Researcher: The target is an HTH luxR-type domain-containing protein from Nitrospirota.

Target sequence: MAKAVGKPRVRKSLADLEPPPRAKRPETLTSREQEILELIWAGFKNKEIGQRLKISVKTVEAHRANMMKKMRVSNTAQLLKTAIQGSMLKIR

Starting minibinder: SRREDYKRLLAAVKAGDVDEVIRIAGQMKSPMGNFVLNLFLNNEDGEPPEVRLKNLREIIEIILKRMAQ

Co-folded model of the target and the binder:
């Protein structure tokens, strides 16, 4: 039986042999995203968030979308659920 | 107590009683109450009511579980 000593060492073979990548560090929220998260939890609308942080509503929406991508959720309630599970919000 | 407020809110959510959810949330003096009012009165995500109730139930259950520890 021939041993496969001469098998090409392609990038795919290294990935195939390694265990799945280590669990990536959970993506963390930026300071701005954390501010917006807390205002969402406090019940502020996007317009009110923008006024408070001196940014446009479109910028608020972009930050919310980025947070949702980071947390792998599709709406605000799921974002807050995940944030609470991850201890990103104080529950008093 | 805050725990009692969350228990009352959960019961209304399980009953699907949106009017009662809004009434309880309006009586709460907490970020949770304000969030609930925004969720049902403004609906910025455009989700149907059953989705909003389901997600809210899950949030309250997590909070109550942590308070019991």
């Amino acid at each position: 039986m021939a041993k496969a000593v001469g098998k090409p060492r392609v990038r795919k073979s290294l990935a195939d042999l390694e265990p799945p990548p280590r669990a990536k560090r959970p993506e963390t929220l930026t300071s701005r995203e954390q501010e917006i998260l807390e205002l969402i939890w406090a019940g502020f609308k996007n317009k009110e968030i923008g006024q408070r942080l001196k940014i446009s509503v479109k910028t608020v929406e972009a930050h919310r979308a980025n947070m949702m991508k980071k947390m792998r959720v599709s709406n605000t309630a799921q974002l807050l659920k995940t944030a609470i599970q991850g201890s990103m919000l104080k529950i008093r | 107590s805050r725990r009692e407020d969350y228990k009352r809110l959960l019961a209304a959510v399980k009953a699907g009683d949106v009017d009662e959810v809004i009434r309880i949330a309006g009586q709460m003096k907490s970020p949770m109450g304000n969030f609930v009012l925004n969720l049902f009165l403004n609906n910025e995500d455009g989700e149907p009511p059953e989705v909003r109730l389901k997600n809210l139930r899950e949030i309250i259950e997590i909070i109550l579980k942590r308070m019991a520890q």

Modeller: All structures and binding outcomes here come from computation, not measurement.

Researcher: Binder Pro31, in helix 3, rests against target Trp41. Would proline 31 to lysine make the binder better?

Modeller: Probably, yes: predicted binding improves, and this variant becomes the parent sequence. Lys31 touches target Trp41 and Ala42, although binder Asn34 loses its hydrogen bond to the Ala42 backbone. The longer chain may cover this patch better.

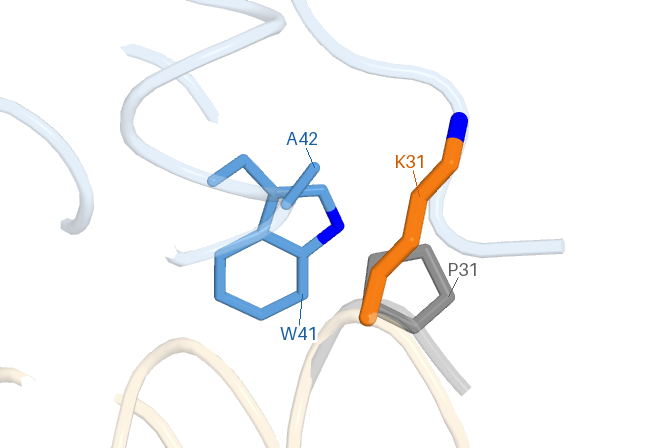
Proline 31 to lysine beside target Trp41 and Ala42, with the old side chain gray, the new one orange and target residues blue. These views use one predicted model apiece and draw its polar contacts as dashes; the discussion ignores those that don't recur across predictions.

Researcher: Binder loop residue Asp45 touches target Asn75 and hydrogen-bonds to Thr76 and its backbone. Is aspartate 45 to valine bad news?

Modeller: Yes, predicted binding suffers badly, and no reliable complex emerges. Valine's side chain cannot hydrogen-bond, so the loop probably loses an anchor.

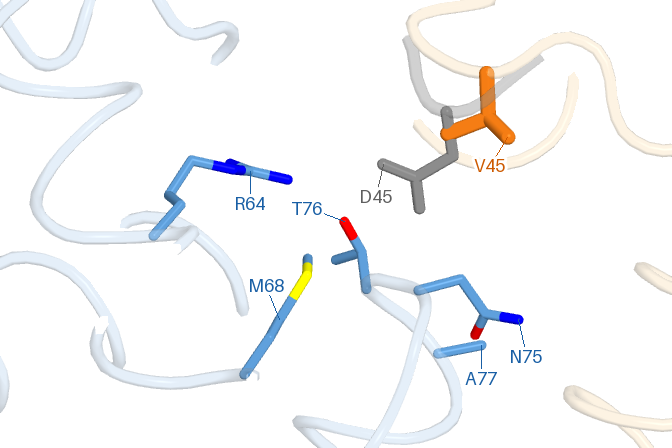
Aspartate 45 to valine, overlaid on the earlier pose, near target Asn75 and Thr76.

Researcher: Binder Ile63, in helix 4, contacts target Trp41, Ile84 and Ile91. True or false: isoleucine 63 to valine loosens binding.

Modeller: True, as modelled. Val63 reaches only target Ile91. One carbon shorter, it apparently underfills this hydrophobic patch.

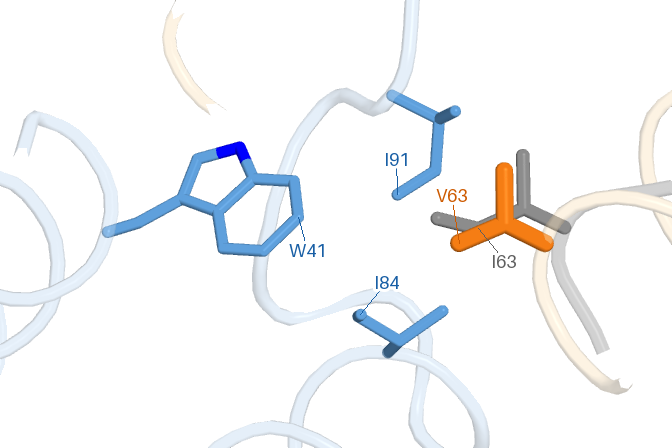
Isoleucine 63 to valine with target Trp41, Ile84 and Ile91.

Researcher: Binder Lys31 lies against target Trp41 and Ala42. Is the effect of lysine 31 to isoleucine positive, negative or null?

Modeller: Strongly negative for predicted affinity. Ile31 keeps only target Trp41, and binder Glu44 trades target Lys45 and Asn46 for a salt bridge with Arg64. The branched side chain may shift how the binder sits.

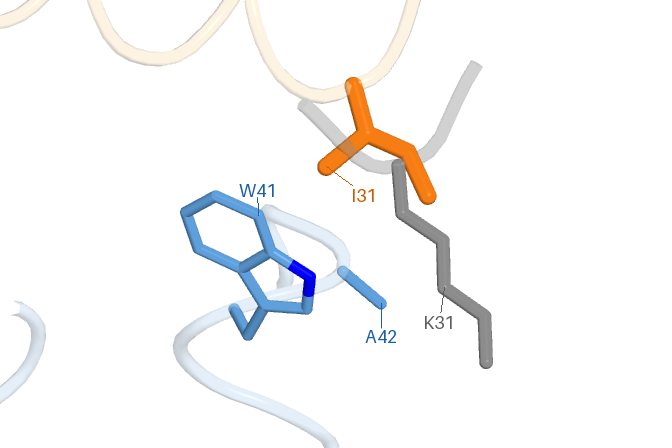
Lysine 31 to isoleucine beside target Trp41 and Ala42.

Researcher: Binder Arg2 sits near the like-charged target Arg92, while Lys31 and Asp45 hold their patches at target Trp41 and Thr76. What do arginine 2 to glutamate, lysine 31 to valine and aspartate 45 to threonine do together?

Modeller: They sharply lower predicted affinity, leaving no dependable pose. Two edits hit positions already shown to be sensitive, but their shares cannot be separated.

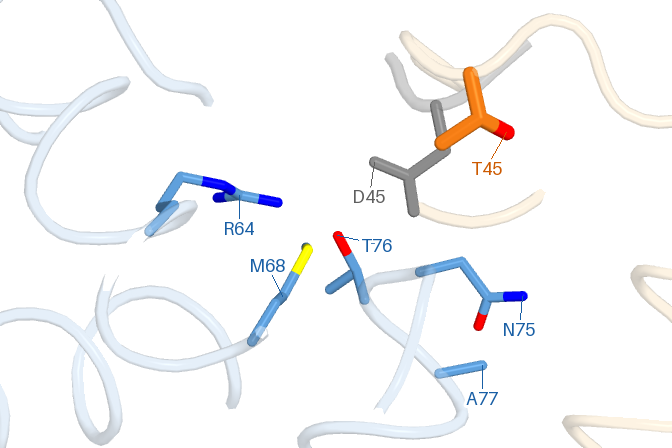
Aspartate 45 to threonine, overlaid on the earlier pose, near target Asn75 and Thr76.

Researcher: Binder Phe35, in helix 3, touches target Trp41, Ala77 and Leu80. Binder Asn42 and loop residue Glu44 touch target Lys45. What is your verdict on phenylalanine 35 to tyrosine, asparagine 42 to glutamate and glutamate 44 to arginine?

Modeller: A large predicted hindrance, with the binder's placement uncertain. A hydroxyl in a hydrophobic site could be costly, as could a positive charge beside target Lys45, but neither is isolated.

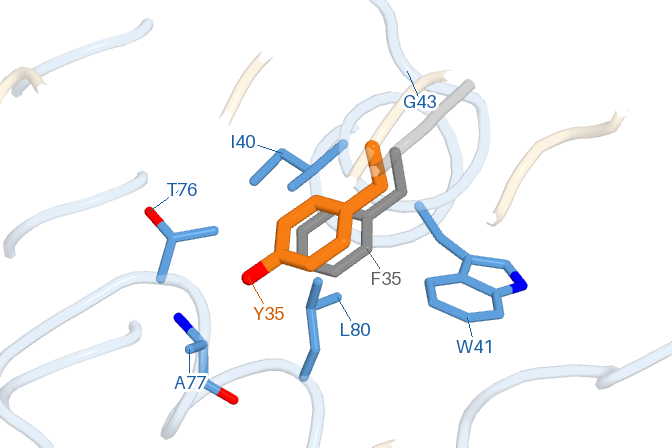
Phenylalanine 35 to tyrosine among target Trp41, Ala77 and Leu80.

Researcher: Binder Glu44 also hydrogen-bonds to the backbone of target Asn46. Would glutamate 44 to phenylalanine alone improve things?

Modeller: Probably not; the prediction looks worse. Phe44 leaves target Lys45 and Asn46 for Thr76. The ring's new contact seemingly cannot replace glutamate's hydrogen bond and charge.

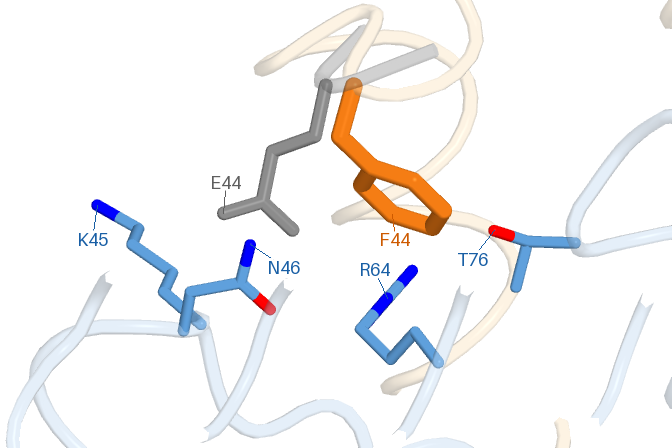
Glutamate 44 to phenylalanine with target Lys45, Asn46 and Thr76.

Researcher: Back at binder Lys31, against target Trp41 and Ala42, is lysine 31 to leucine bad news?

Modeller: Yes, modelled binding suffers. Leu31 keeps both partners and binder Asn34 regains its hydrogen bond, so the contacts don't explain it. Lysine's flexibility or charged tip may matter.

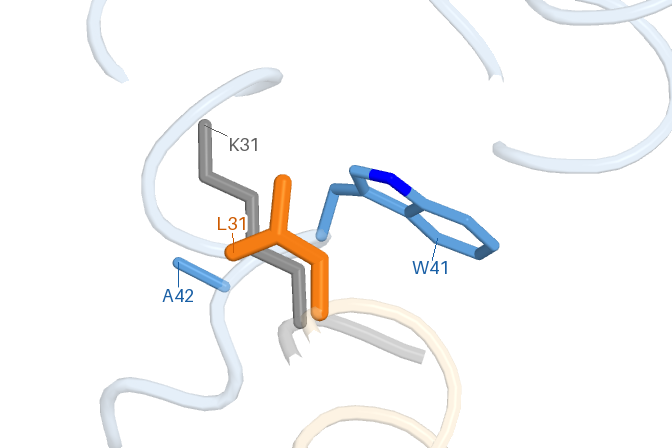
Lysine 31 to leucine beside target Trp41 and Ala42.

Researcher: Binder Asn38, in helix 3, sits against target Gly43. True or false: the asparagine 38 to aspartate variant binds less tightly.

Modeller: True, by prediction. Asp38 only grazes target Gly43 and Lys45, and binder Asp45 packs less against target Thr76. A neutral amide may suit this loop better than a charge, despite the nearby lysine.

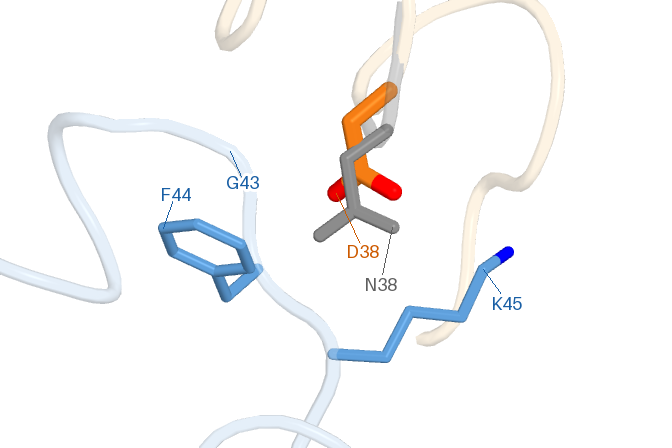
Asparagine 38 to aspartate near target Gly43, Phe44 and Lys45.

Researcher: Binder Asn34, a helical turn earlier, just brushes target Ala42 and Gly43. Is asparagine 34 to glutamate positive, negative or null?

Modeller: Very negative for computed affinity. Glu34 brushes the same residues, so the contacts offer no explanation. A carboxylate might be unwelcome near the target's backbone carbonyls.

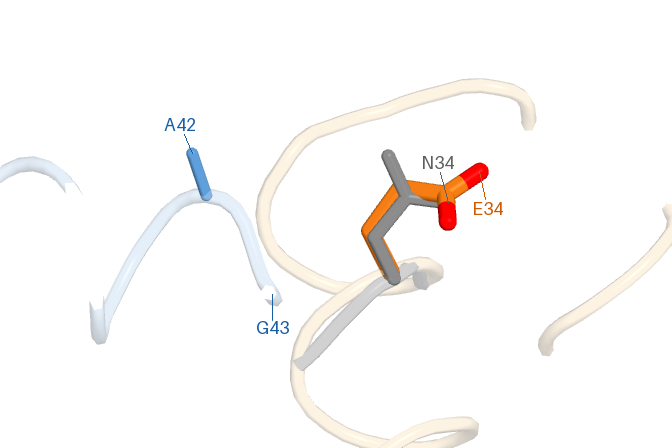
Asparagine 34 to glutamate near target Ala42 and Gly43.

Researcher: Binder Arg52, in helix 4, has no consistent target contact. What does arginine 52 to isoleucine do to affinity?

Modeller: It raises predicted affinity, and this variant becomes the parent sequence. Ile52 has no consistent contact either, but binder Phe35 exchanges target Ala77 for Ile40, and binder Leu39 gains target Thr76. The benefit is presumably indirect, perhaps through how the binder's helices settle.

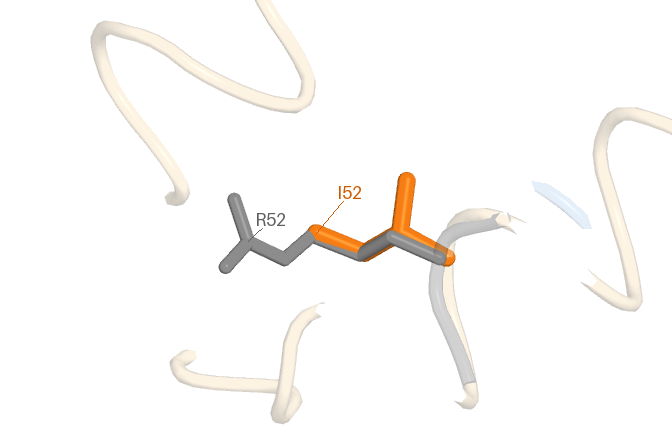
Arginine 52 to isoleucine, with no target residue near enough to draw.

Researcher: Binder Lys31 and Phe35 share target Trp41, and Arg66, in helix 4, hydrogen-bonds to the backbone of target Ile84 and Gln85. Do lysine 31 to alanine, phenylalanine 35 to tyrosine and arginine 66 to asparagine help or hinder?

Modeller: They hinder predicted binding greatly. Ala31 loses target Ala42, Tyr35 loses Ile40, and Asn66 scarcely reaches Ile84. Contact thins at all three sites, so the cost may be shared.

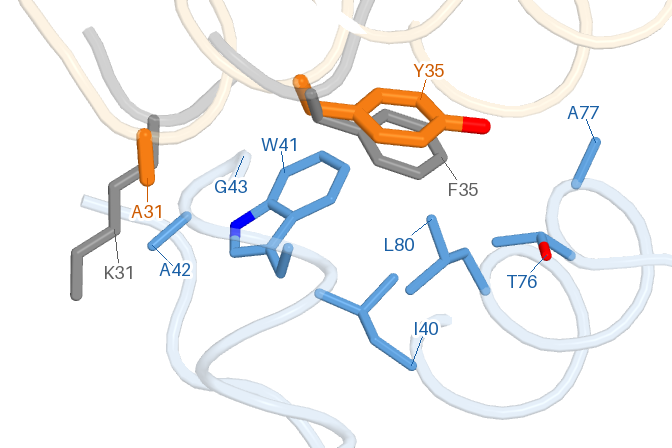
Phenylalanine 35 to tyrosine and lysine 31 to alanine near target Ile40, Trp41, Ala42 and Leu80.

Researcher: In helix 3, binder Met32 and Phe35 touch target Trp41, and Asn42 touches target Lys45. Would methionine 32 to valine, phenylalanine 35 to tyrosine and asparagine 42 to tryptophan improve the binder?

Modeller: Probably not; it looks far worse, with no trustworthy docking. Tyr35 recurs in poorly predicted variants, which is suggestive, but it never appears alone.

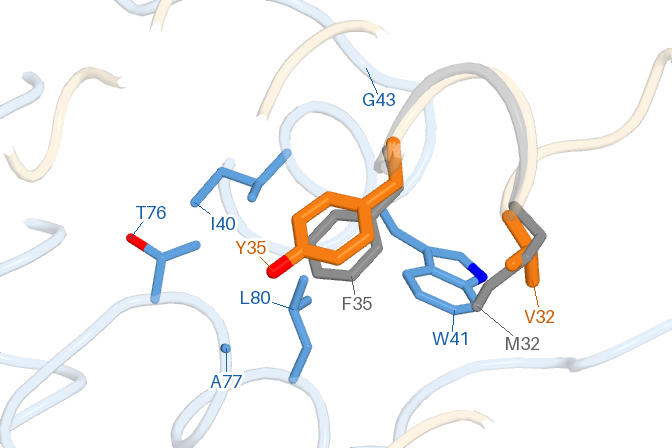
Phenylalanine 35 to tyrosine and methionine 32 to valine near target Ile40, Trp41 and Leu80.

Researcher: Binder Lys31 meets target Trp41 and Ala42, Leu39 meets Thr76 and Ala77, and Glu44 meets Lys45 and Asn46. Are lysine 31 to arginine, leucine 39 to isoleucine and glutamate 44 to histidine bad news?

Modeller: Yes, predicted binding suffers heavily. Arg31 keeps both partners, but Ile39 loses target Thr76 and His44 makes only glancing contact. A loosened loop is plausible, though no single edit can be blamed.

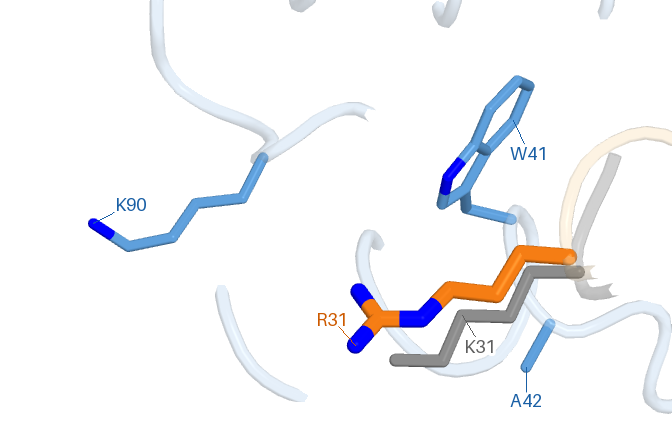
Lysine 31 to arginine with target Trp41, Ala42 and Lys90.

Researcher: True or false: glutamate 44 to alanine, at the binder's contact with target Lys45 and Asn46, weakens binding.

Modeller: True, in the prediction. Ala44 has no lasting target contact. Since both small and bulky nonpolar replacements fare worse, glutamate's polar end probably matters.

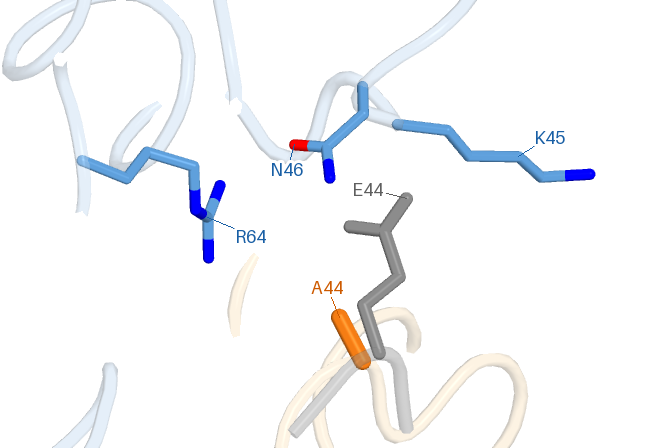
Glutamate 44 to alanine near target Lys45, Asn46 and Arg64.

Researcher: Binder Phe35 contacts target Ile40, Trp41 and Leu80, Asn38 touches Gly43, and Glu58, in helix 4, forms a salt bridge with Lys81. Are phenylalanine 35 to valine, asparagine 38 to tryptophan and glutamate 58 to tryptophan positive, negative or null?

Modeller: Strongly negative, as computed. Val35 loses target Ile40, and Trp58 touches Lys81 without a salt bridge. Trp38 moves onto target Lys45 and Thr76, possibly displacing binder Glu44, which loses its contacts. Any of these could contribute.

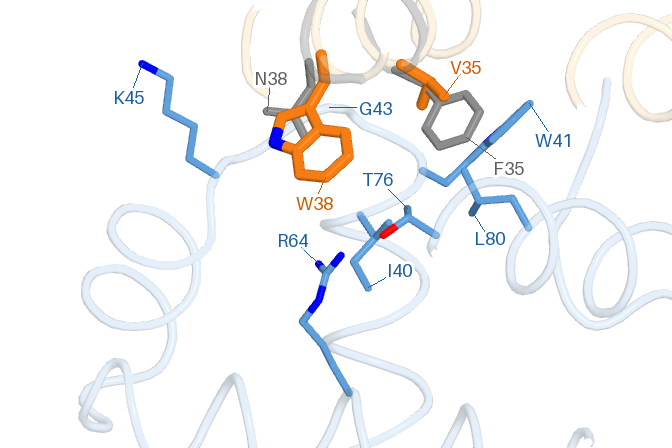
Phenylalanine 35 to valine and asparagine 38 to tryptophan near target Ile40, Trp41, Lys45 and Thr76.

Researcher: Along helix 4, binder Ile59 touches target Ala77 and Lys81, Ile62 touches Lys81 and Gln85, and Arg66 bonds to the Ile84 and Gln85 backbone. What do isoleucine 59 to leucine, isoleucine 62 to leucine and arginine 66 to methionine do?

Modeller: They raise predicted affinity, giving a new parent sequence. Leu59 exchanges target Ala77 for Leu80, Leu62 adds Ile84, and Met66 lies against Ile84 without the hydrogen bonds. Better hydrophobic coverage is the likely reason, with credit going to the set.

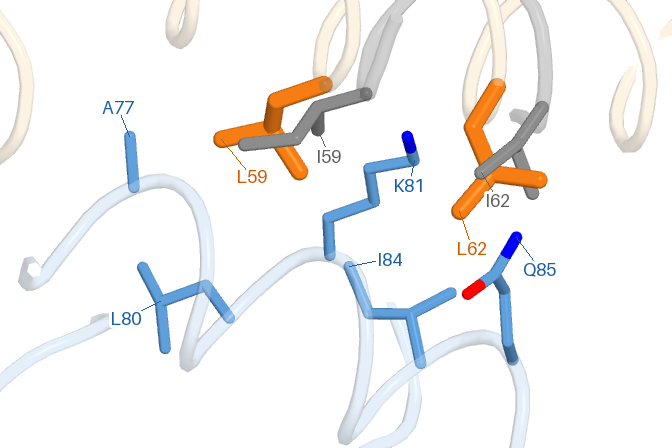
Isoleucine 59 to leucine and isoleucine 62 to leucine against target Leu80, Lys81, Ile84 and Gln85.

Researcher: Binder loop residues Glu44, Asp45 and Glu47 hydrogen-bond to target Asn46, Thr76 and Asn75, respectively. What is your verdict on glutamate 44 to arginine, aspartate 45 to proline and glutamate 47 to aspartate?

Modeller: A major hindrance to predicted binding. Arg44 and Pro45 lose steady contact, Asp47 hardly reaches target Asn75, and binder Phe35 leaves target Trp41. Stripping the loop's hydrogen bonds probably unsettles the wider interface.

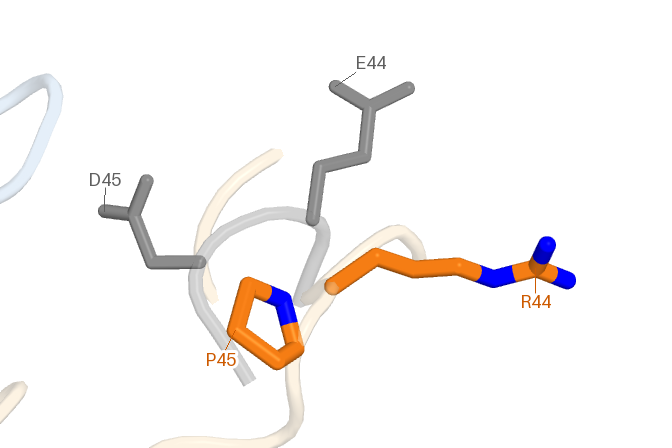
Glutamate 44 to arginine and aspartate 45 to proline, with the old binder overlaid on the new pose and no target residue near enough to draw.

Researcher: Which design comes out best overall?

Modeller: The one carrying Lys31, Ile52, Leu59, Leu62 and Met66. It is predicted to bind far better than the start, with a confidently modelled interface.

Final sequence: SRREDYKRLLAAVKAGDVDEVIRIAGQMKSKMGNFVLNLFLNNEDGEPPEVILKNLRELIELILKMMAQ

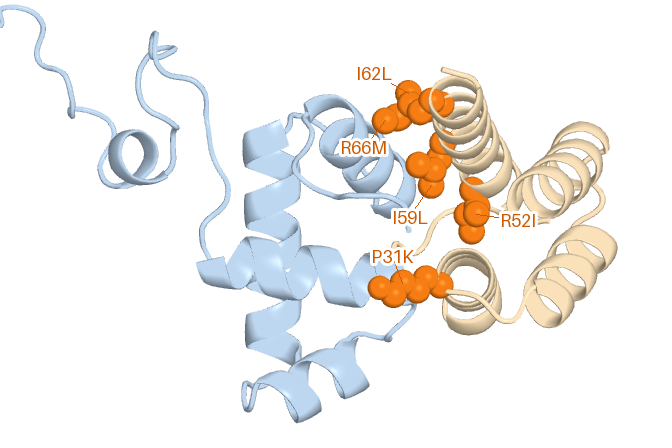
The final complex, with the target pale blue, the binder pale orange and side chains that differ from the start as orange spheres.

Researcher: What does this target want from a binder?

Modeller: The predictions favor hydrophobic coverage next to a polar anchor. Binder Met32 and Phe35 cover target Trp41, with Phe35 also reaching Ile40 and Leu80. Lysine does best among the residues tried at binder position 31. Binder Leu59, Leu62, Ile63 and Met66 supply sizeable nonpolar side chains to the surface around target Leu80, Ile84 and Ile91, while Glu58 pairs with target Lys81. Isoleucine is favored over arginine at binder position 52, apparently indirectly.

The anchor is the binder's acidic loop: Glu44 to the backbone of target Asn46, Asp45 to Thr76, and Glu47 to Asn75. The predictions argue against nonpolar replacements at binder positions 44 and 45, acids at 34 and 38, isoleucine or leucine at 31, and a shorter side chain at 63. Keeping Phe35 also looks prudent, although its replacements appear only alongside other edits.